Side-chain swaps in a nanobody against a Methanothrix OB-fold protein

The target was an OB-fold nucleic acid binding domain protein from an unclassified Methanothrix, possibly one domain of a longer chain, and the binder was a 126-residue nanobody. All structures and outcomes here were predicted by computer, and none was tested experimentally.

Target sequence: MRNIGYEGKMVVIEGIIETECPSGCWFIVNDDTGSIYVDILPSNFVIPQKRGEDAKVYGEVVIKDGDPMIIGKMVKISGEIYQ

Starting nanobody: EVQLLESGGGLVQAGDSLRLSCAASGRTSSIYRSGWFRQAPGKEREFVAAIKWSDGSTYYADSVKGRFTISRDNAKNTVYLQMNSLKPEDTAIYYCAASRYPTFVGKTDEEVYNYWGQGTQVTVSS

In silico complex, binder last:
Amino acid sequence: MRNIGYEGKMVVIEGIIETECPSGCWFIVNDDTGSIYVDILPSNFVIPQKRGEDAKVYGEVVIKDGDPMIIGKMVKISGEIYQ
Amino acid sequence: EVQLLESGGGLVQAGDSLRLSCAASGRTSSIYRSGWFRQAPGKEREFVAAIKWSDGSTYYADSVKGRFTISRDNAKNTVYLQMNSLKPEDTAIYYCAASRYPTFVGKTDEEVYNYWGQGTQVTVSS
């Protein structure tokens, strides 16, 4: 996660879902190099509870509260695509 | 791995001040942020305040802005909540929480906090 890129860049990241909101509107992804917060509420979809599973996330890098995060546009978990 | 111990709760009258402490022990170098949450009887636990350990940035719930101050003492691995102008509505169990995730995003969301203290009771009588 430490090579996430600059604000406004579209990226694909991959890692393990560490925690997520109860309704599936945001989650934290970890890939052993770091963690990043992914917010999918702006994209009007949610994911099911998938803590511990691999996720691939396509989205936009933004800075919030001084830290990078991703506005998720598409999430792939176990062959299922959410968008 | 990380243990949090709250102290400083008690019974006070409206208008009084209290200072809560949260001492962290264990692998405290992994802590990125700390927060305080509170739970009044019959209500859901709510966010009170948060502090980012690296630069001291703070954030407060609207209900406590101007009355409460969160701070930290890095030498003692201790986070404080100074509560001034206490009201009966501040009566709750206060919980210290900490997160190892290297982000301040989601600072009001309980699910981002990895470590929790057992809570300390604050009771404010009118």

Residues are numbered sequentially along each chain, not by an antibody scheme. The starting design sat mainly on its CDR3 loop. There Tyr101 lay against the target's Glu18, Thr19 and Ile28, Pro102 against Ser35, and Val105 against Tyr37, Lys64 and Met69, while the nanobody's Asp109, Glu111 and Val112 gathered around target Trp26. An acidic target loop offered polar partners: Asp67 bonded to the nanobody's Tyr32, Lys52 and Phe104 backbone, and Asp65 paired with its Lys107.

Each round made swaps in the parent sequence, meaning the best design so far, and was compared with it.

Round 1. In K52R/G106R, the outgoing CDR2 lysine had formed a salt bridge with target Asp67, and the CDR3 glycine had only grazed target Tyr37. The variant was predicted to bind better and became the parent sequence. Arg52 kept the salt bridge and added a hydrogen bond to the backbone of target Asp65. Arg106 lay against target Trp26 and Tyr37, hydrogen-bonding to the latter. Nearby, Thr103 gained contact with target Tyr37, while Val105 lost target Met69 and Val112 lost target Ile28. Arginine's flat, hydrogen-bonding tip suits both acidic loops and aromatic rings, so either swap may have helped.

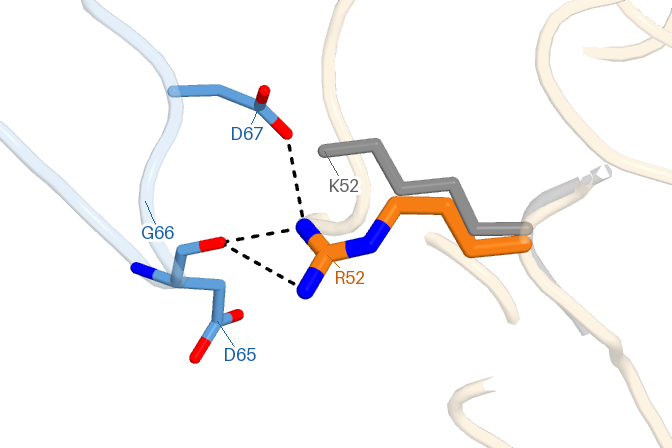
K52R beside target Asp65, Gly66 and Asp67, with the old side chain gray, the new one orange and the target's residues blue. Throughout, dashed lines are the polar contacts of just the one model drawn; the text counts only contacts that most of the models share.

Round 2. W53R/S57K replaced two CDR2 residues that had no lasting contact with the target. Predicted binding improved, and both swaps were carried forward. Arg53 still had no steady partner, but Lys57 formed a salt bridge with target Asp65 as Lys107 gave one up. Asp109 gained a hydrogen bond to target Trp26, and the Phe104 backbone lost its bond to target Asp67. Extra positive charge near the acidic loop is a plausible explanation.

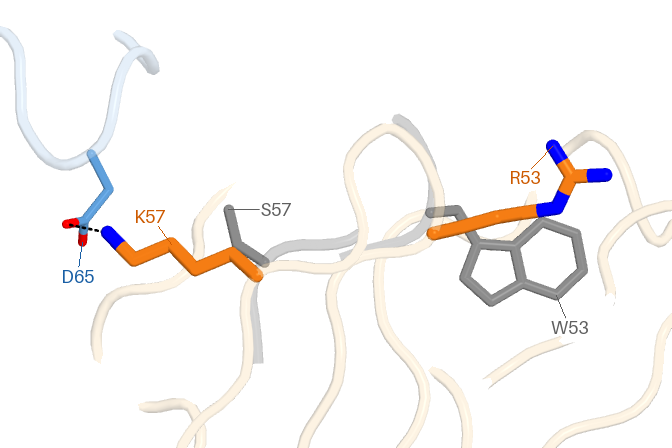
S57K and W53R, shown with target Asp65.

Round 3. Y32A removed the CDR1 tyrosine that rested on target Asp67 and hydrogen-bonded to it. This variant was predicted to bind far worse and was discarded. It could not be placed reliably on the target. Alanine has neither the ring nor the hydroxyl, so the swap probably removed an anchor on the acidic loop.

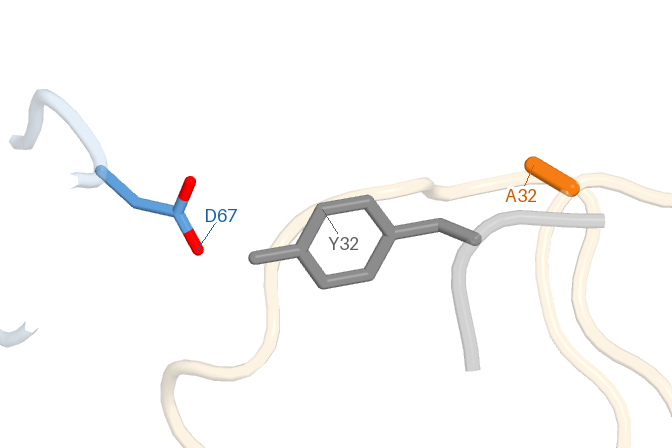
Y32A beside target Asp67.

Round 4. S34M changed a CDR1 serine that made no steady target contact. The result was predicted to bind better and took over as the parent sequence. Met34 did not engage the target either, so contacts do not explain the gain. This position commonly faces a nanobody's core, where methionine might support the loops.

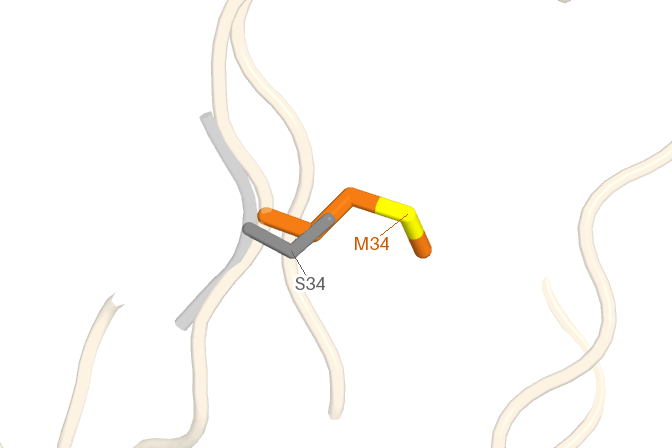
S34M, with no target residue near enough to be drawn.

Round 5. T103H put histidine in place of the CDR3 threonine lying against target Tyr37. Predicted binding was much worse, and the parent sequence stayed. No dependable pose emerged; a rigid ring may fit poorly where the compact threonine sat.

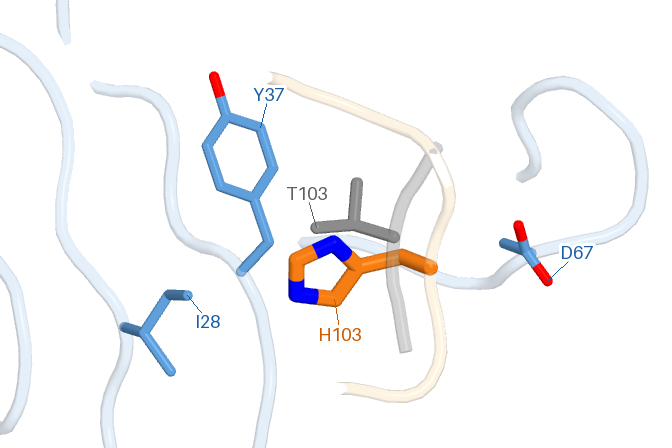
T103H among target Ile28, Tyr37 and Asp67.

Round 6. Y101M/P102F/V105F altered three CDR3 residues. Tyr101 had hydrogen-bonded to target Glu18 and lain across Glu18, Thr19, Ile28 and Ser35. Pro102 had touched target Ser35, and Val105 target Tyr37 and Lys64. The combination was predicted to bind far worse and was dropped. Its placement was uncertain, and either the lost tyrosine or crowding by the new phenylalanines could have been responsible.

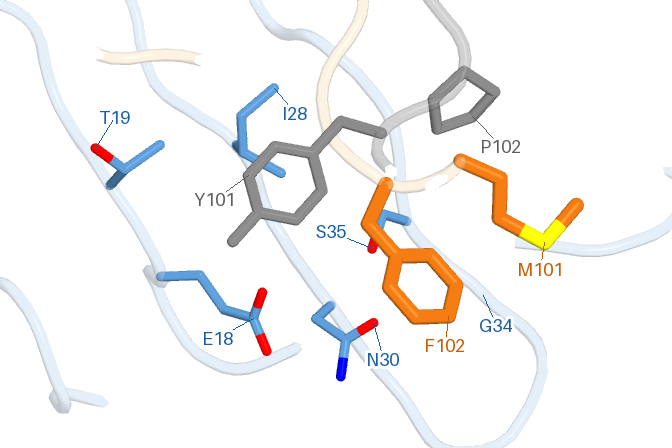
Y101M and P102F, overlaid on the parent's pose, near target Glu18, Thr19, Ile28 and Ser35.

Round 7. R100Q/E111D acted on both ends of the CDR3 contact surface. Arg100 had formed a salt bridge with target Glu18, while Glu111 had rested on target Pro22 and Trp26 and made a backbone hydrogen bond to Thr19. Modelled binding fell steeply, so neither swap was kept. The variant found no convincing pose. Glutamine lacks arginine's charge and aspartate has less reach than glutamate, and either could have mattered.

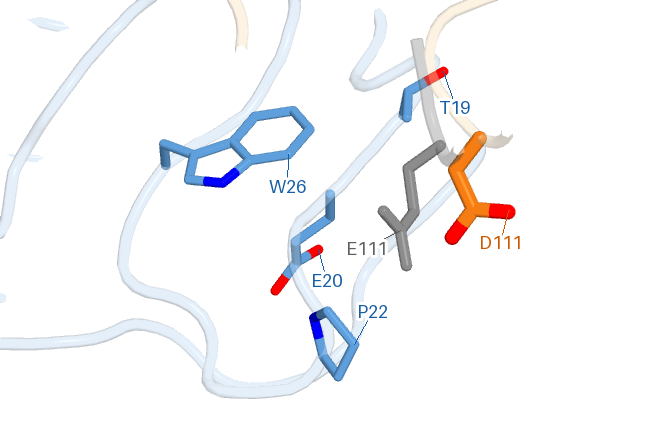
E111D near target Thr19, Glu20, Pro22 and Trp26.

Round 8. Y32F/F104G/V112A trimmed the tyrosine bonded to target Asp67, the phenylalanine against target Asp65 and the valine against target Trp26. This design was expected to bind far worse and was set aside. Without a reliable pose, the cost of the missing hydroxyl could not be separated from that of the lost packing surface.

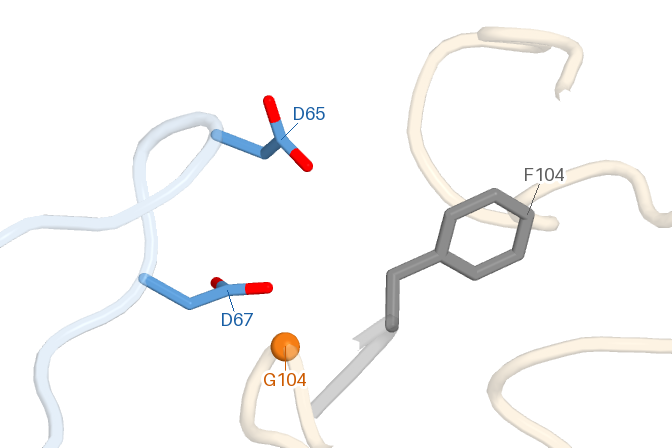
F104G beside target Asp65 and Asp67.

Round 9. S29D/R33S/V112I changed two CDR1 residues without steady target contacts, along with the valine on target Trp26. The prediction was for better binding, and all three swaps entered the parent sequence. Asp29 and Ser33 found no regular partners, whereas Ile112 touched target Ile28 as well as Trp26. Its extra carbon may have filled this hydrophobic patch more fully, though the CDR1 swaps could also have contributed.

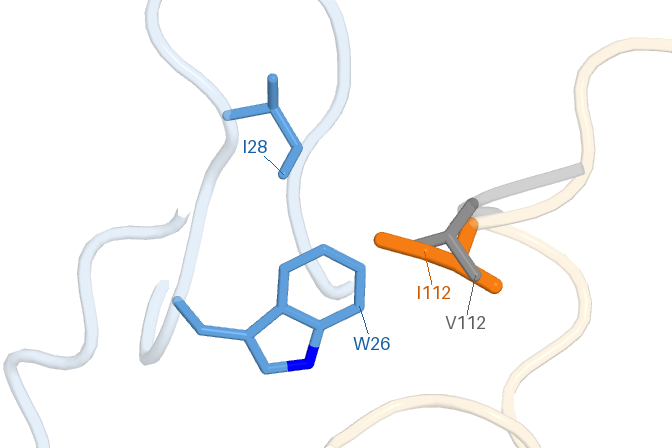
V112I beside target Trp26 and Ile28.

Round 10. T103G/E111Q replaced the threonine on target Tyr37 and the glutamate by target Thr19, Pro22 and Trp26. The pair was predicted to bind much worse and was not retained. Gly103 left Tyr37 and merely brushed target Asp67, while Phe104 gained contact with target Tyr37 and Lys64. Gln111 kept its packing but lost the backbone bond to Thr19. The Lys57 salt bridge also disappeared, as did the contacts of Pro102 with target Ser35 and Val105 with target Lys64. Such scattered changes suggest that CDR3 shifted, perhaps loosened by the glycine.

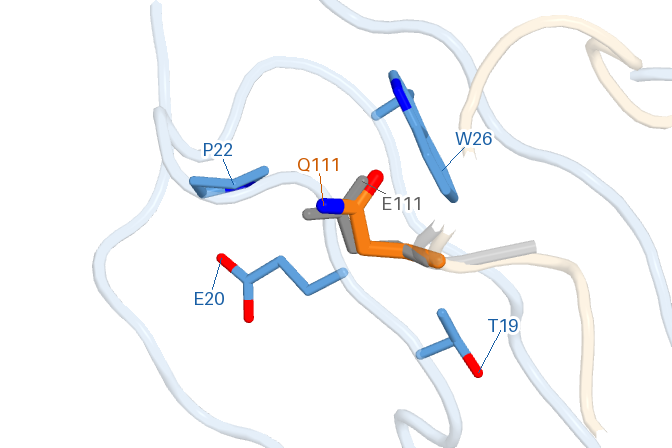
E111Q near target Thr19, Glu20, Pro22 and Trp26.

Round 11. T103S/D109Y swapped the same threonine on target Tyr37, together with the aspartate that touched and hydrogen-bonded to target Trp26. Predicted binding dropped sharply, leaving the parent sequence in place. Ser103 still met Tyr37, and Tyr109 lay on Trp26 without the hydrogen bond. Arg106 gained a salt bridge with target Asp39. Losing the bond to the tryptophan or the threonine's methyl group may have outweighed that new pairing.

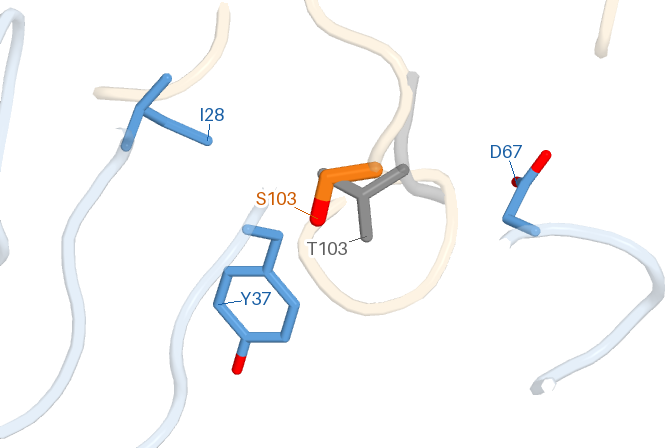
T103S among target Ile28, Tyr37 and Asp67.

Round 12. Y32D/P102D put aspartates in place of the tyrosine on target Asp67 and the proline on target Ser35. The variant was predicted to bind far worse and was discarded. Asp102 hydrogen-bonded to the Ser35 backbone, but Asp32 left Asp67 and only skimmed target Arg2. That arginine also bonded to the nanobody's Ser54 and lay close to the like-charged Arg52. Arg52 lost its bond to the target's Asp65 backbone, Lys57 traded its salt bridge for such a bond, and Thr103 left target Tyr37. Repulsion between the new acids and the acidic loop may have displaced the nanobody.

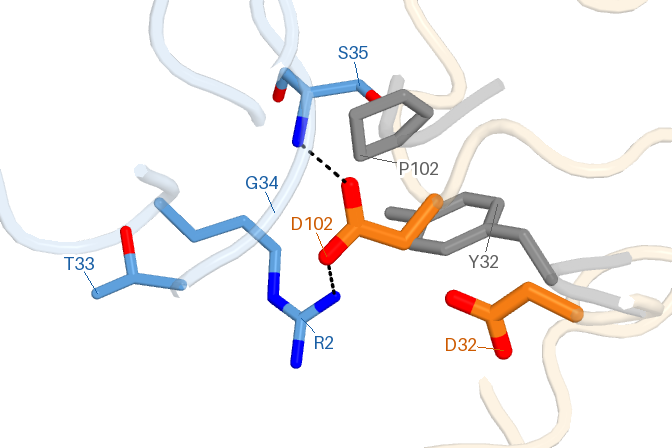
P102D and Y32D, with the parent overlaid on the new pose, near target Arg2, Thr33, Gly34 and Ser35.

Round 13. Y101F/P102I removed the hydroxyl from the tyrosine bonded to target Glu18 and replaced the proline on target Ser35. Computed binding was far worse, and the parent sequence was unchanged. Phe101 still covered target Glu18, Thr19 and Ile28, but lost the hydrogen bond and the Ser35 contact. Ile102 made a backbone hydrogen bond to Ser35, while Asp109 lost its bond to target Trp26. The missing hydroxyl is a likely contributor, although losing proline's rigidity may also have counted.

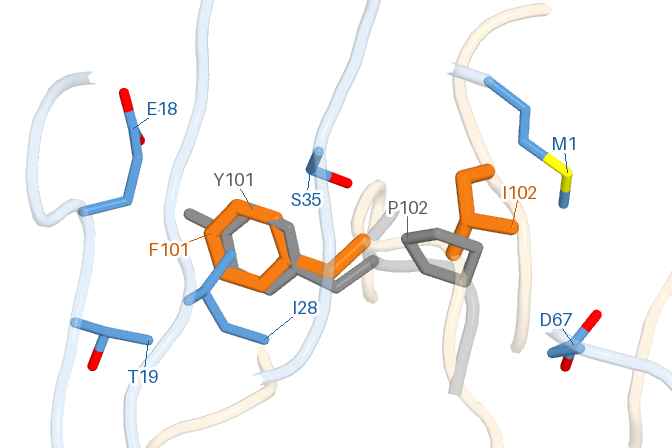
Y101F and P102I near target Glu18, Thr19, Ile28 and Ser35.

Round 14. R100K/P102R exchanged the arginine paired with target Glu18 and the proline on target Ser35. Predicted binding was about the same, so the parent sequence was kept. Lys100 scarcely reached Glu18, but Arg102 lay against target Asp67 and Pro68 and formed a salt bridge with Asp67. One ion pair may have compensated for the other, and proline appeared dispensable in this combination.

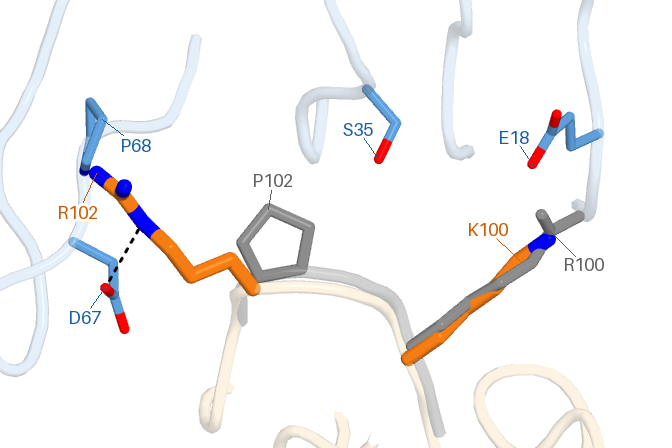
P102R and R100K with target Glu18, Ser35, Asp67 and Pro68.

Round 15. Y101K/I112V replaced the tyrosine spanning target Glu18, Thr19, Ile28 and Ser35, and shortened the isoleucine on target Trp26 and Ile28. The design was predicted to bind far worse and was dropped. No trustworthy pose was obtained. Earlier parents had accommodated Val112, which casts suspicion on Lys101: it could complement Glu18 in charge but lacks a broad ring.

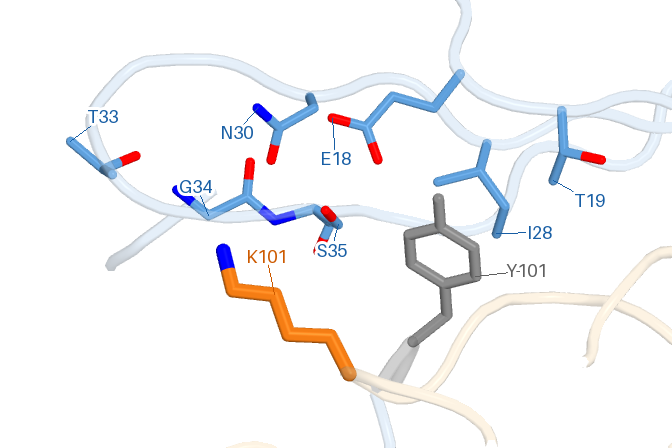
Y101K, overlaid on the parent's pose, near target Glu18, Thr19, Ile28 and Ser35.

Round 16. R106G restored the original glycine in place of the arginine that lay on target Trp26 and Tyr37 and hydrogen-bonded to Tyr37. Predicted binding became far worse, and the arginine stayed. Gly106 hardly touched Tyr37, and Lys57 kept contact with target Asp65 but lost its salt bridge. New contacts from the Phe104 backbone to target Asp67 and from Ile112 to target Tyr37 did not compensate. This lone swap isolated the value of Arg106, which probably came from covering both aromatic rings.

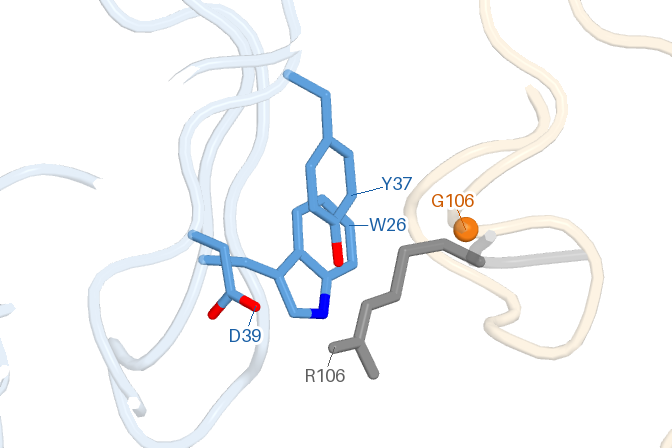
R106G near target Trp26, Tyr37 and Asp39.

The best design was the one from round 9, carrying S29D/R33S/S34M/K52R/W53R/S57K/G106R/V112I. It was predicted to bind far better than the starting nanobody, with a confidently modelled interface.

Final nanobody: EVQLLESGGGLVQAGDSLRLSCAASGRTDSIYSMGWFRQAPGKEREFVAAIRRSDGKTYYADSVKGRFTISRDNAKNTVYLQMNSLKPEDTAIYYCAASRYPTFVRKTDEEIYNYWGQGTQVTVSS

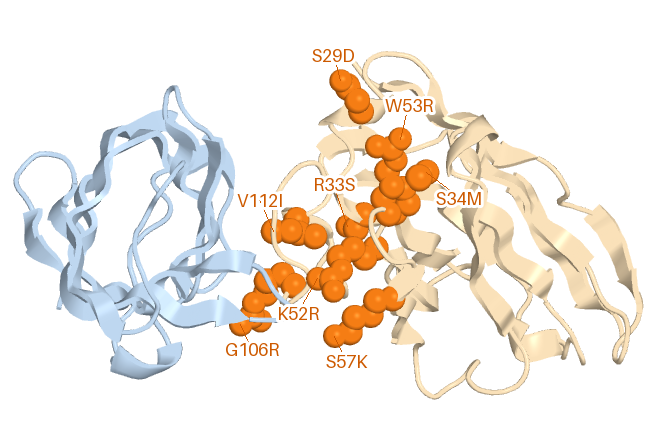
The final complex, with the target pale blue, the nanobody pale orange and the side chains that differ from the start shown as orange spheres.

For this target, the predictions favor a CDR3 that covers the strand residues Trp26, Ile28 and Tyr37. On the nanobody, that meant arginine at 106 across the aromatic rings, compact threonine at 103 and valine at 105 against Tyr37, and isoleucine at 112 on Trp26 and Ile28. At the edge of this patch, Asp109 hydrogen-bonded to target Trp26 and Glu111 rested on target Pro22 and Trp26. Target Glu18 was served by Arg100 and by Tyr101, whose ring also covered target Thr19 and Ile28.

At the target's Asp65 and Asp67 loop, the predictions favor hydrogen-bond donors and positive charge, supplied by the nanobody's Tyr32, Arg52 and Lys57. Methionine at 34 was favored without any steady target contact.

The clearest things to avoid, each tested alone, are stripping the side chain from nanobody position 32 or 106 and placing histidine at 103. Combined swaps also argue, less directly, against adding acids near the acidic loop, replacing Tyr101, shrinking Thr103 or Phe104, and altering Asp109 or Glu111.